# Tuning a nanobody against a DUF2726 protein

The starting design is a 121-residue nanobody (VHH) that sits against helices and the C-terminal tail of its target, a DUF2726 domain-containing protein from Gammaproteobacteria.

Target sequence: MYKKIEFLNKNQIETVNIIRSEVQDRYWILNKIRLSEFLYSVKEYGTPEFYDDFKRINQITLPCVIFDTHENTLTAAIFFESEPAAEEVLKGAGVTYIMINQTKDALTHPELLRFYRE

Starting nanobody: QVQLVESGGGLVQPGGSLRLSCAASGFTISDYWMTWVRQAPGKGPEWIATIFTIGQIMYADSTKGRFTISRDNAKNTLYLQMTSLKPEDTALYYCARRRRRSAGPLDVAYRGPGTQVTVSS

Structure prediction before any mutation:
Amino acid sequence: MYKKIEFLNKNQIETVNIIRSEVQDRYWILNKIRLSEFLYSVKEYGTPEFYDDFKRINQITLPCVIFDTHENTLTAAIFFESEPAAEEVLKGAGVTYIMINQTKDALTHPELLRFYRE
Amino acid sequence: QVQLVESGGGLVQPGGSLRLSCAASGFTISDYWMTWVRQAPGKGPEWIATIFTIGQIMYADSTKGRFTISRDNAKNTLYLQMTSLKPEDTALYYCARRRRRSAGPLDVAYRGPGTQVTVSS
């Protein structure tokens, strides 16, 4: 027996709806995607260092992503609460880290607005 | 060509109400961030309110609770309902199409010539 649970809270749904309505067509807005779907260790396969890197990115779930369909890559990740471990990995991989504290930030955050239609 | 034309300004007593209209042509207002700005004599422009594409609204603190921005997409017209007007609300009011990728609400792509609102006994 299973029951349905909430995927996102009301404020997160409103925020994601704003972002989806404003972004350029080339971007997909996706929710709750593991970081290991987008990144891969540069270390030699089979080494302890490689598996440590893989474990690290496989334990991080990105609450909201901006996926670039033209480049077929992750370009930004949007967080609703501080995630310093994720921030370090994302910055090292050249992925923009965007922190949204409240819904209106989706209309004012300078790093997010760059993805919006003109 | 993009055009914005405001109307509805005039002379009103303190405590009174006015409804400003902004008729848009050459673009669909619901596809853009639309804003009201005012400029009092001898002062810089002051942002009043913005309505975003999905209908979310932000207001400046100075007019929050007294002014209401809205739009009628069928008429391609933006509105500003002003109530409880004060002498300090005296200004030229204009509507504008805000730049989405810009730093602030006063960075506009197009604006109208404005409509004068004068609050005086």
């Amino acid at each position: 027996m299973y029951k349905k649970i909430e995927f996102l809270n009301k404020n997160q749904i409103e925020t994601v709806n704003i972002i989806r309505s404003e972004v350029q067509d080339r971007y997909w807005i996706l929710n709750k995607i593991r970081l290991s779907e987008f990144l891969y260790s540069v270390k030699e396969y089979g080494t302890p260092e490689f598996y440590d890197d893989f474990k690290r990115i496989n334990q991080i779930t990105l609450p909201c992503v901006i996926f670039d369909t033209h480049e077929n890559t992750l370009t930004a990740a949007i967080f609703f609460e501080s995630e310093p471990a994720a921030e370090e990995v994302l910055k090292g991989a050249g992925v923009t880290y965007i922190m949204i504290n409240q819904t209106k930030d989706a209309l004012t955050h300078p790093e997010l607005l760059r993805f919006y239609r003109e | 060509q993009v055009q914005l034309v405001e109307s509805g300004g005039g002379l009103v007593q303190p405590g009174g109400s006015l409804r400003l209209s902004c008729a848009a042509s050459g673009f669909t207002i619901s596809d853009y961030w639309m804003t009201w700005v005012r400029q009092a004599p001898g002062k810089g422009p002051e942002w009043i309110a913005t309505i975003f594409t999905i209908g979310q609204i932000m207001y400046a603190d100075s007019t929050k609770g007294r002014f209401t921005i809205s739009r009628d997409n069928a008429k391609n017209t933006l509105y500003l309902q002003m109530t409880s007007l004060k002498p300090e609300d005296t200004a030229l009011y204009y509507c504008a199409r805000r730049r989405r990728r810009s730093a602030g609400p006063l960075d506009v792509a197009y604006r109208g010539p404005g409509t004068q609102v004068t609050v005086s006994s």

All structures and outcomes here are computer predictions, untested by experiment. Numbering is sequential along each chain, not by an antibody scheme.

The binder's Trp33, in CDR1, hydrogen bonds to target Glu22 and rests against Leu107, Leu113 and Tyr116. In CDR2, Thr53 also hydrogen bonds to that glutamate, while Phe52, Ile54, Gln56 and Met58 together cover target Ile18 and Leu107. From CDR3, Arg100 and Arg101 form salt bridges with target Glu22 and Glu118, respectively.

Each design makes one substitution in the parent sequence, meaning the best design so far.

## Design 1: Phe52Met

If Phe52Met goes ahead, the parent sequence is predicted to remain the better binder. Phenylalanine lies against target Leu107, whereas the methionine variant has no reliable placement on the target. Methionine is also hydrophobic, but its flexibility may make it a poorer support here.

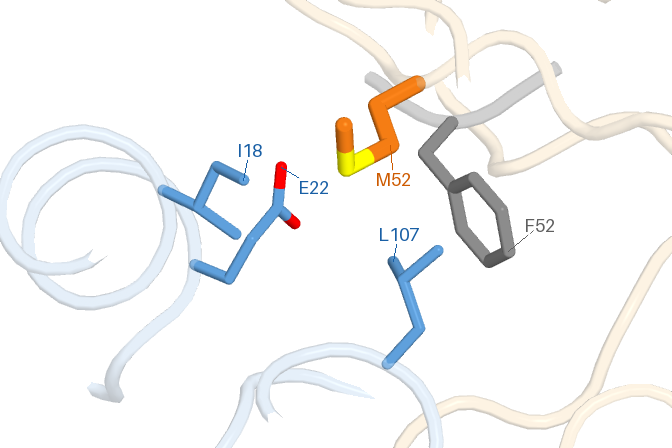
Phe52Met near target Ile18, Glu22 and Leu107, with the old side chain gray, the new one orange and target residues blue. The close-ups each come from a single predicted structure, whose polar contacts are dashed; the discussion ignores those that don't recur across predictions.

## Design 2: Arg101Lys

Carrying Arg101Lys, the binder is expected to attach less firmly. Arginine pairs with target Glu118 and hydrogen bonds to the backbone of Tyr116. Lysine keeps the charge yet leaves the docking uncertain, suggesting that arginine's reach or broad hydrogen-bonding group matters too.

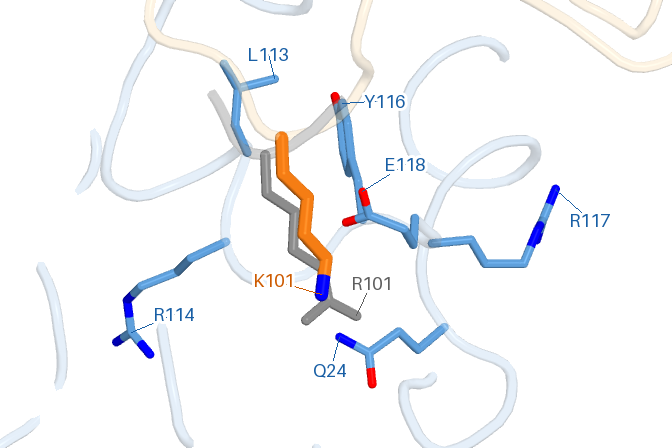
Arg101Lys beside target Tyr116, Arg117 and Glu118.

## Design 3: Arg98Tyr

The predicted affinity with Arg98Tyr trails that of the parent sequence. This CDR3 arginine only grazes target Leu107, and the tyrosine variant gives no dependable bound structure, so the contacts do not explain the loss.

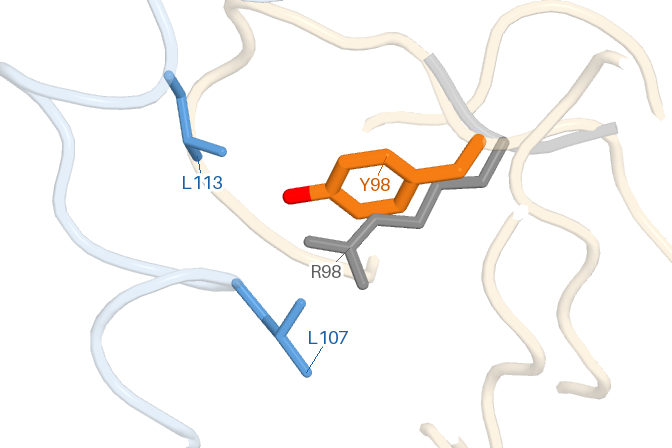
Arg98Tyr with target Leu107 and Leu113.

## Design 4: Phe52Val

If Phe52Val is made, the design is predicted to match the parent sequence as a binder. Valine still meets target Leu107, and the binder's Ile54 gains contact with target Asn17. An aromatic ring seems dispensable, but with no advantage gained, the starting design remains the parent.

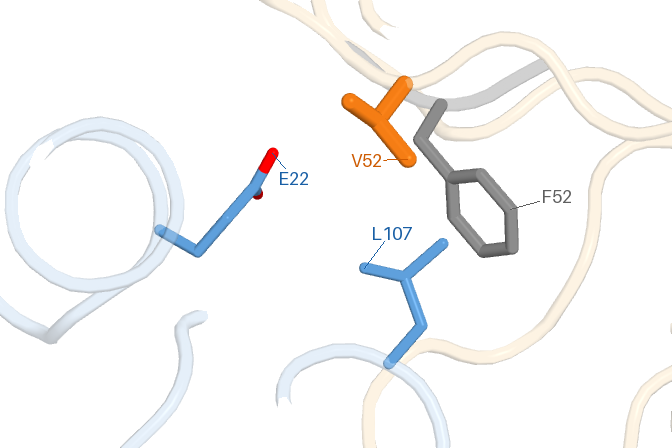
Phe52Val near target Glu22 and Leu107.

## Design 5: Ala109Lys

With Ala109Lys, the binder is expected to attach more firmly. Neither residue at this CDR3 position makes lasting contact with the target. A hydrogen bond appears between binder Gln56 and target Glu14, so the benefit may be indirect. Lys109 is carried forward.

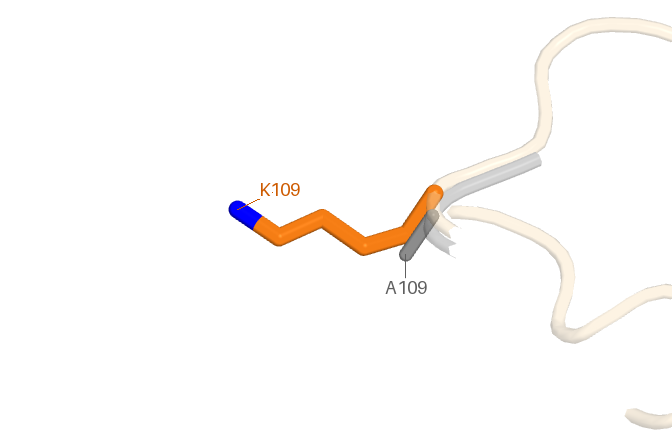
Ala109Lys, with no target residue close enough to draw.

## Design 6: Ser102Phe

The computed affinity with Ser102Phe falls below that of the parent sequence. The small CDR3 serine just brushes target Leu113, and with phenylalanine the binder's position becomes uncertain. A bulky ring may be hard to accommodate in this part of the loop.

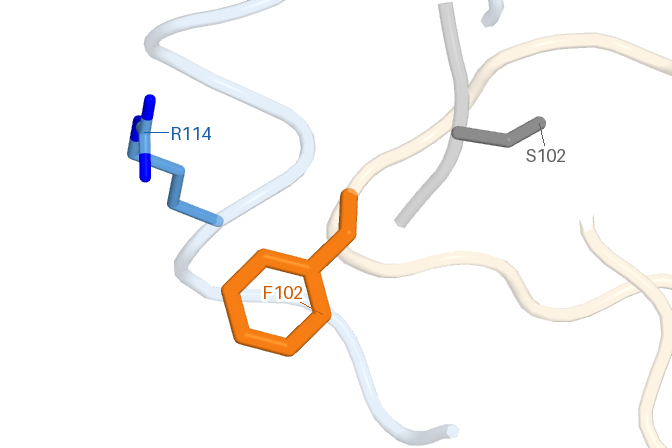
Ser102Phe near target Arg114.

## Design 7: Ile54Leu

If Ile54Leu goes ahead, the parent sequence is predicted to be far outperformed. Isoleucine rests on target Ile18, while leucine spreads across Asn17, Ile18 and Ser21. Branching farther from the backbone probably lets it fit this helix better.

Elsewhere, binder Arg100 gains packing against target Tyr116, and hydrogen bonds from binder Gln56 to target Glu14 and from Arg100 to the target's Arg117 backbone disappear. Leu54 joins Lys109 in the parent sequence.

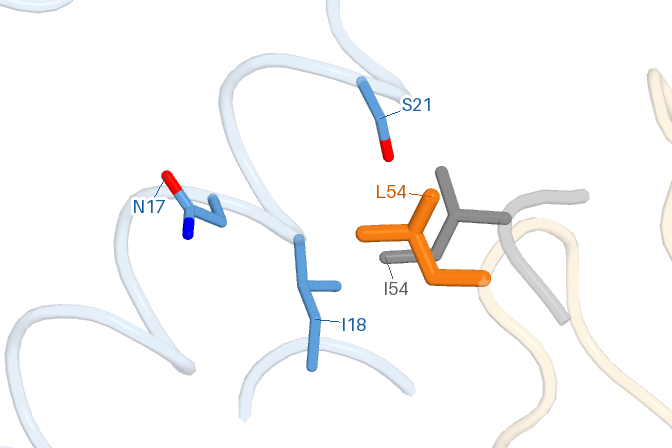
Ile54Leu beside target Asn17, Ile18 and Ser21.

## Design 8: Leu54Asn

Carrying Leu54Asn, the binder is predicted to hold far less firmly. Leucine's spread along the helix shrinks to a faint touch on target Ile18. Binder Gln56 also loses that residue, although Arg100 regains its bond to the target's Arg117 backbone. Asparagine resembles leucine in shape but is polar, so hydrophobic character appears important as well. Leucine stays.

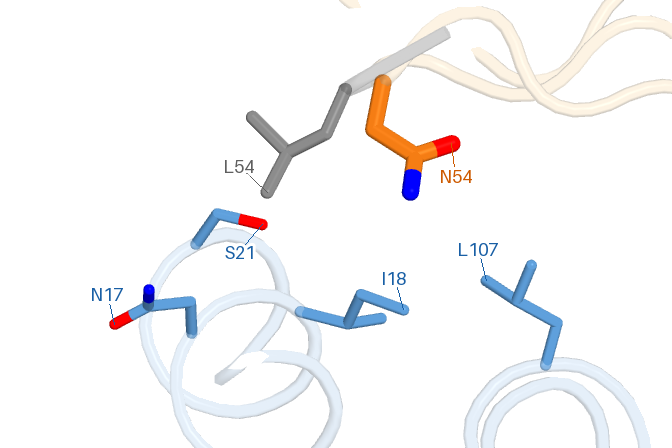
Leu54Asn with target Asn17, Ile18, Ser21 and Leu107.

## Design 9: Arg101Leu

The modelled affinity with Arg101Leu lags far behind that of the parent sequence. Arginine now lies against target Arg114, Tyr116 and Glu118, forming a salt bridge with the last. The leucine variant cannot be placed with confidence. Its loss is larger than lysine's was, plausibly because it gives up the charge too.

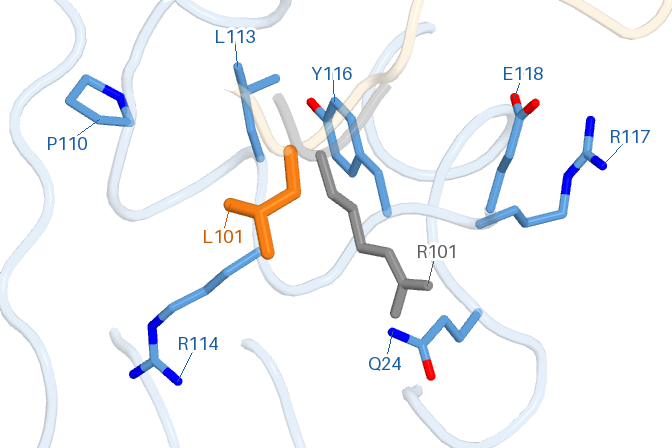
Arg101Leu among target Arg114, Tyr116 and Glu118.

## Design 10: Arg100Trp

If Arg100Trp is made, the parent sequence is expected to be the better binder by far. Arginine pairs with target Glu22, lies along Tyr116 and Arg117, and hydrogen bonds to the Glu118 backbone. No trustworthy arrangement emerges for tryptophan, whose bulk and lack of charge may both count against it.

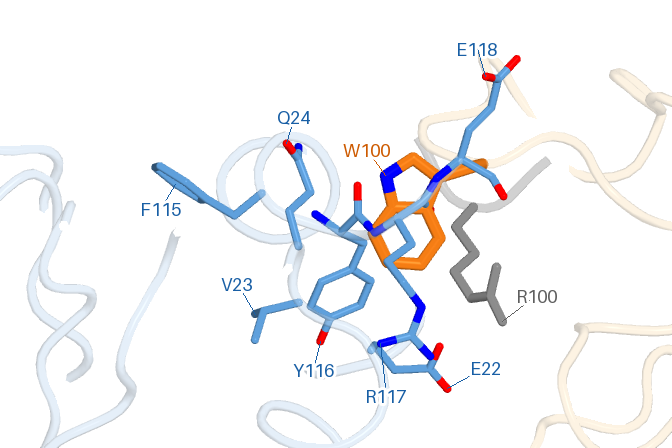
Arg100Trp laid onto the parent's pose, near target Glu22, Tyr116, Arg117 and Glu118.

## Design 11: Thr53Val

With Thr53Val, the binder is predicted to attach much less firmly. Valine replaces threonine's hydroxyl with a methyl group, so it touches target Glu22 but loses the hydrogen bond. Since size hardly changes, the likely cost is depriving a charged group of a polar partner.

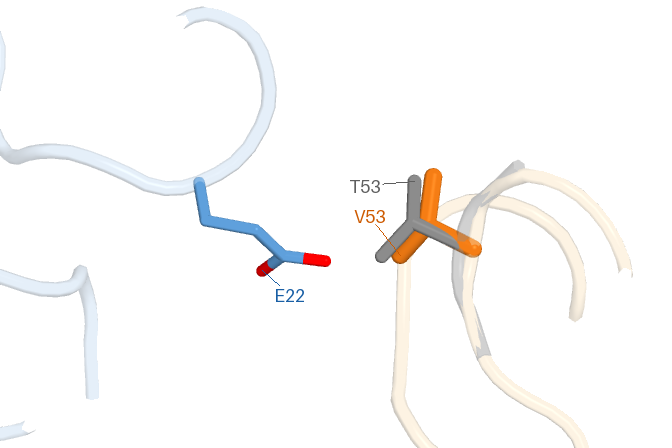
Thr53Val beside target Glu22.

## Design 12: Arg100Lys

The predicted affinity with Arg100Lys trails that of the parent sequence. Lysine keeps the salt bridge to target Glu22, contact with Tyr116 and a backbone hydrogen bond with Glu118. However, packing against target Arg117 goes, as does the salt bridge from binder Arg99 to target Glu118. The retained charge may explain why the loss is milder than with tryptophan.

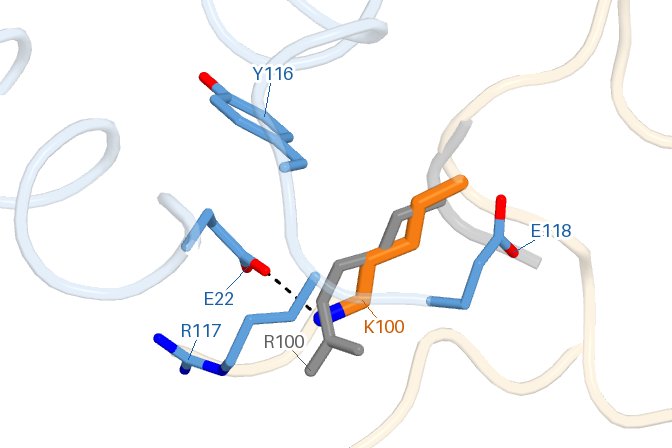
Arg100Lys with target Glu22, Tyr116, Arg117 and Glu118.

## Design 13: Met58Phe

If Met58Phe goes ahead, predicted binding stays about level with the parent sequence. Both side chains cover target Lys104, Leu107 and Thr108, suggesting that either hydrophobic shape will do. Methionine is retained.

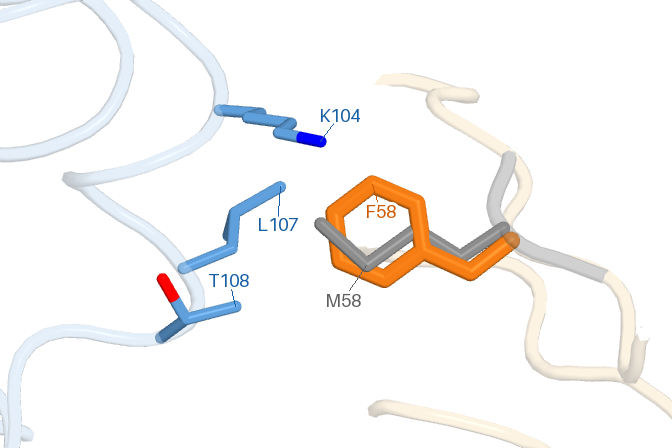
Met58Phe near target Lys104, Leu107 and Thr108.

## Design 14: Phe52Trp

Carrying Phe52Trp, the binder is expected to grip far less firmly. The larger ring still meets target Leu107, but the binder's Trp33 no longer does. Extra bulk at position 52 seems to come at its neighbour's expense, and phenylalanine stays.

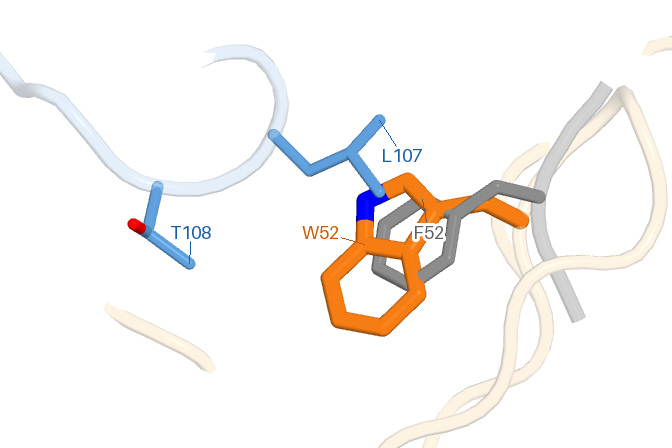
Phe52Trp beside target Leu107 and Thr108.

## Design 15: Arg99Trp

The computed affinity with Arg99Trp roughly equals that of the parent sequence. This CDR3 position trades a salt bridge with target Glu118 for packing against the same residue. Either the bridge contributes little or the packing compensates. The parent is unchanged.

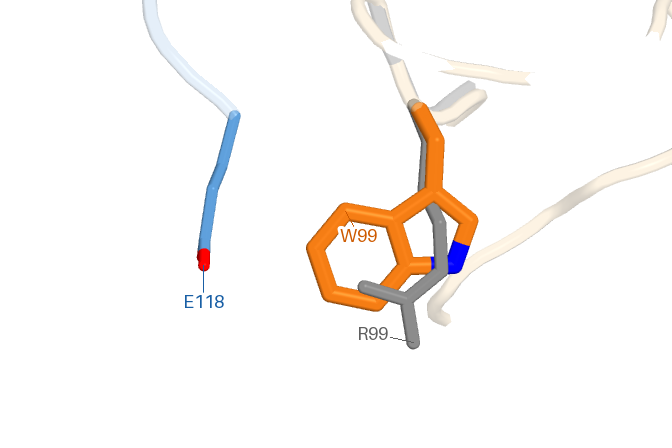
Arg99Trp next to target Glu118.

## Design 16: Gly104Asp

If Gly104Asp is made, the parent sequence is predicted to be outperformed as a binder. Neither glycine nor aspartate at this CDR3 position consistently touches the target. Binder Arg100 regains its hydrogen bond to the target's Arg117 backbone, while binder Arg101 loses packing against target Tyr116. Replacing a flexible glycine might steady the loop, though the contacts leave the cause open. Asp104 is kept.

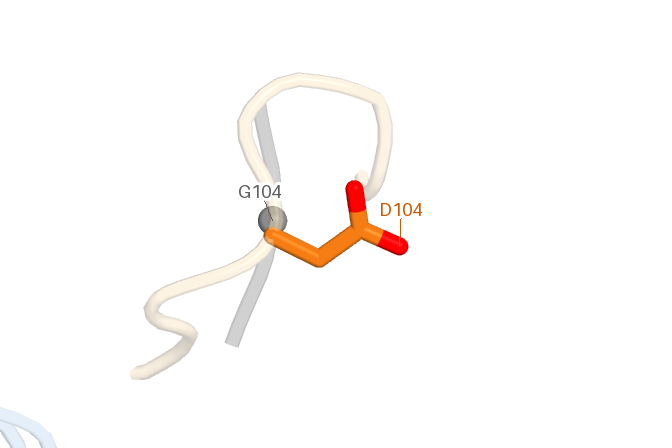
Gly104Asp, with no target residue near enough to show.

## The final design: Ile54Leu/Gly104Asp/Ala109Lys

The best design of the series carries Ile54Leu/Gly104Asp/Ala109Lys and is predicted to bind far better than the start, with a confidently modelled interface.

Final sequence: QVQLVESGGGLVQPGGSLRLSCAASGFTISDYWMTWVRQAPGKGPEWIATIFTLGQIMYADSTKGRFTISRDNAKNTLYLQMTSLKPEDTALYYCARRRRRSADPLDVKYRGPGTQVTVSS

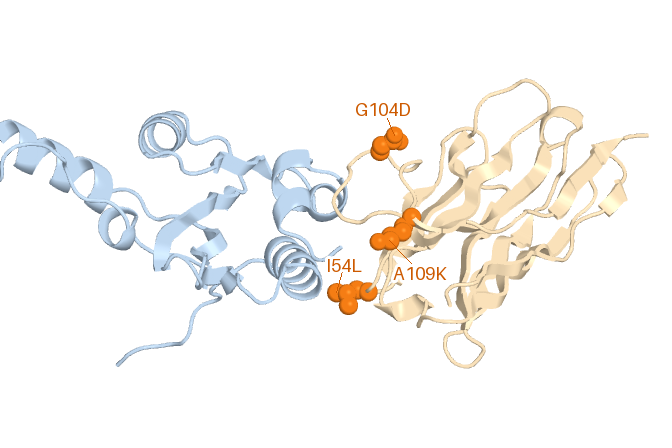
The whole final complex, with the target pale blue, the binder pale orange and the Ile54Leu/Gly104Asp/Ala109Lys side chains as orange spheres.

## What this target wants from a binder

The predictions favor well-fitted hydrophobic side chains over target Ile18 and Leu107. Binder position 54 does best with leucine, well ahead of isoleucine or polar asparagine. Position 52 accepts phenylalanine or valine, and position 58 methionine or phenylalanine. The binder's Trp33 links this patch to target Glu22, although no design varies it.

They also favor polar partners for the target's acidic residues: binder Thr53 and Arg100 for Glu22, and binder Arg101 for Glu118. Arginine beats lysine at both 100 and 101, while position 99 tolerates tryptophan. Away from direct contact, binder Asp104 and Lys109 are preferred for reasons that remain unclear.

The substitutions to avoid, by these predictions, are hydrophobic replacements at binder positions 53, 100 and 101, methionine or tryptophan at 52, tyrosine at 98 and phenylalanine at 102.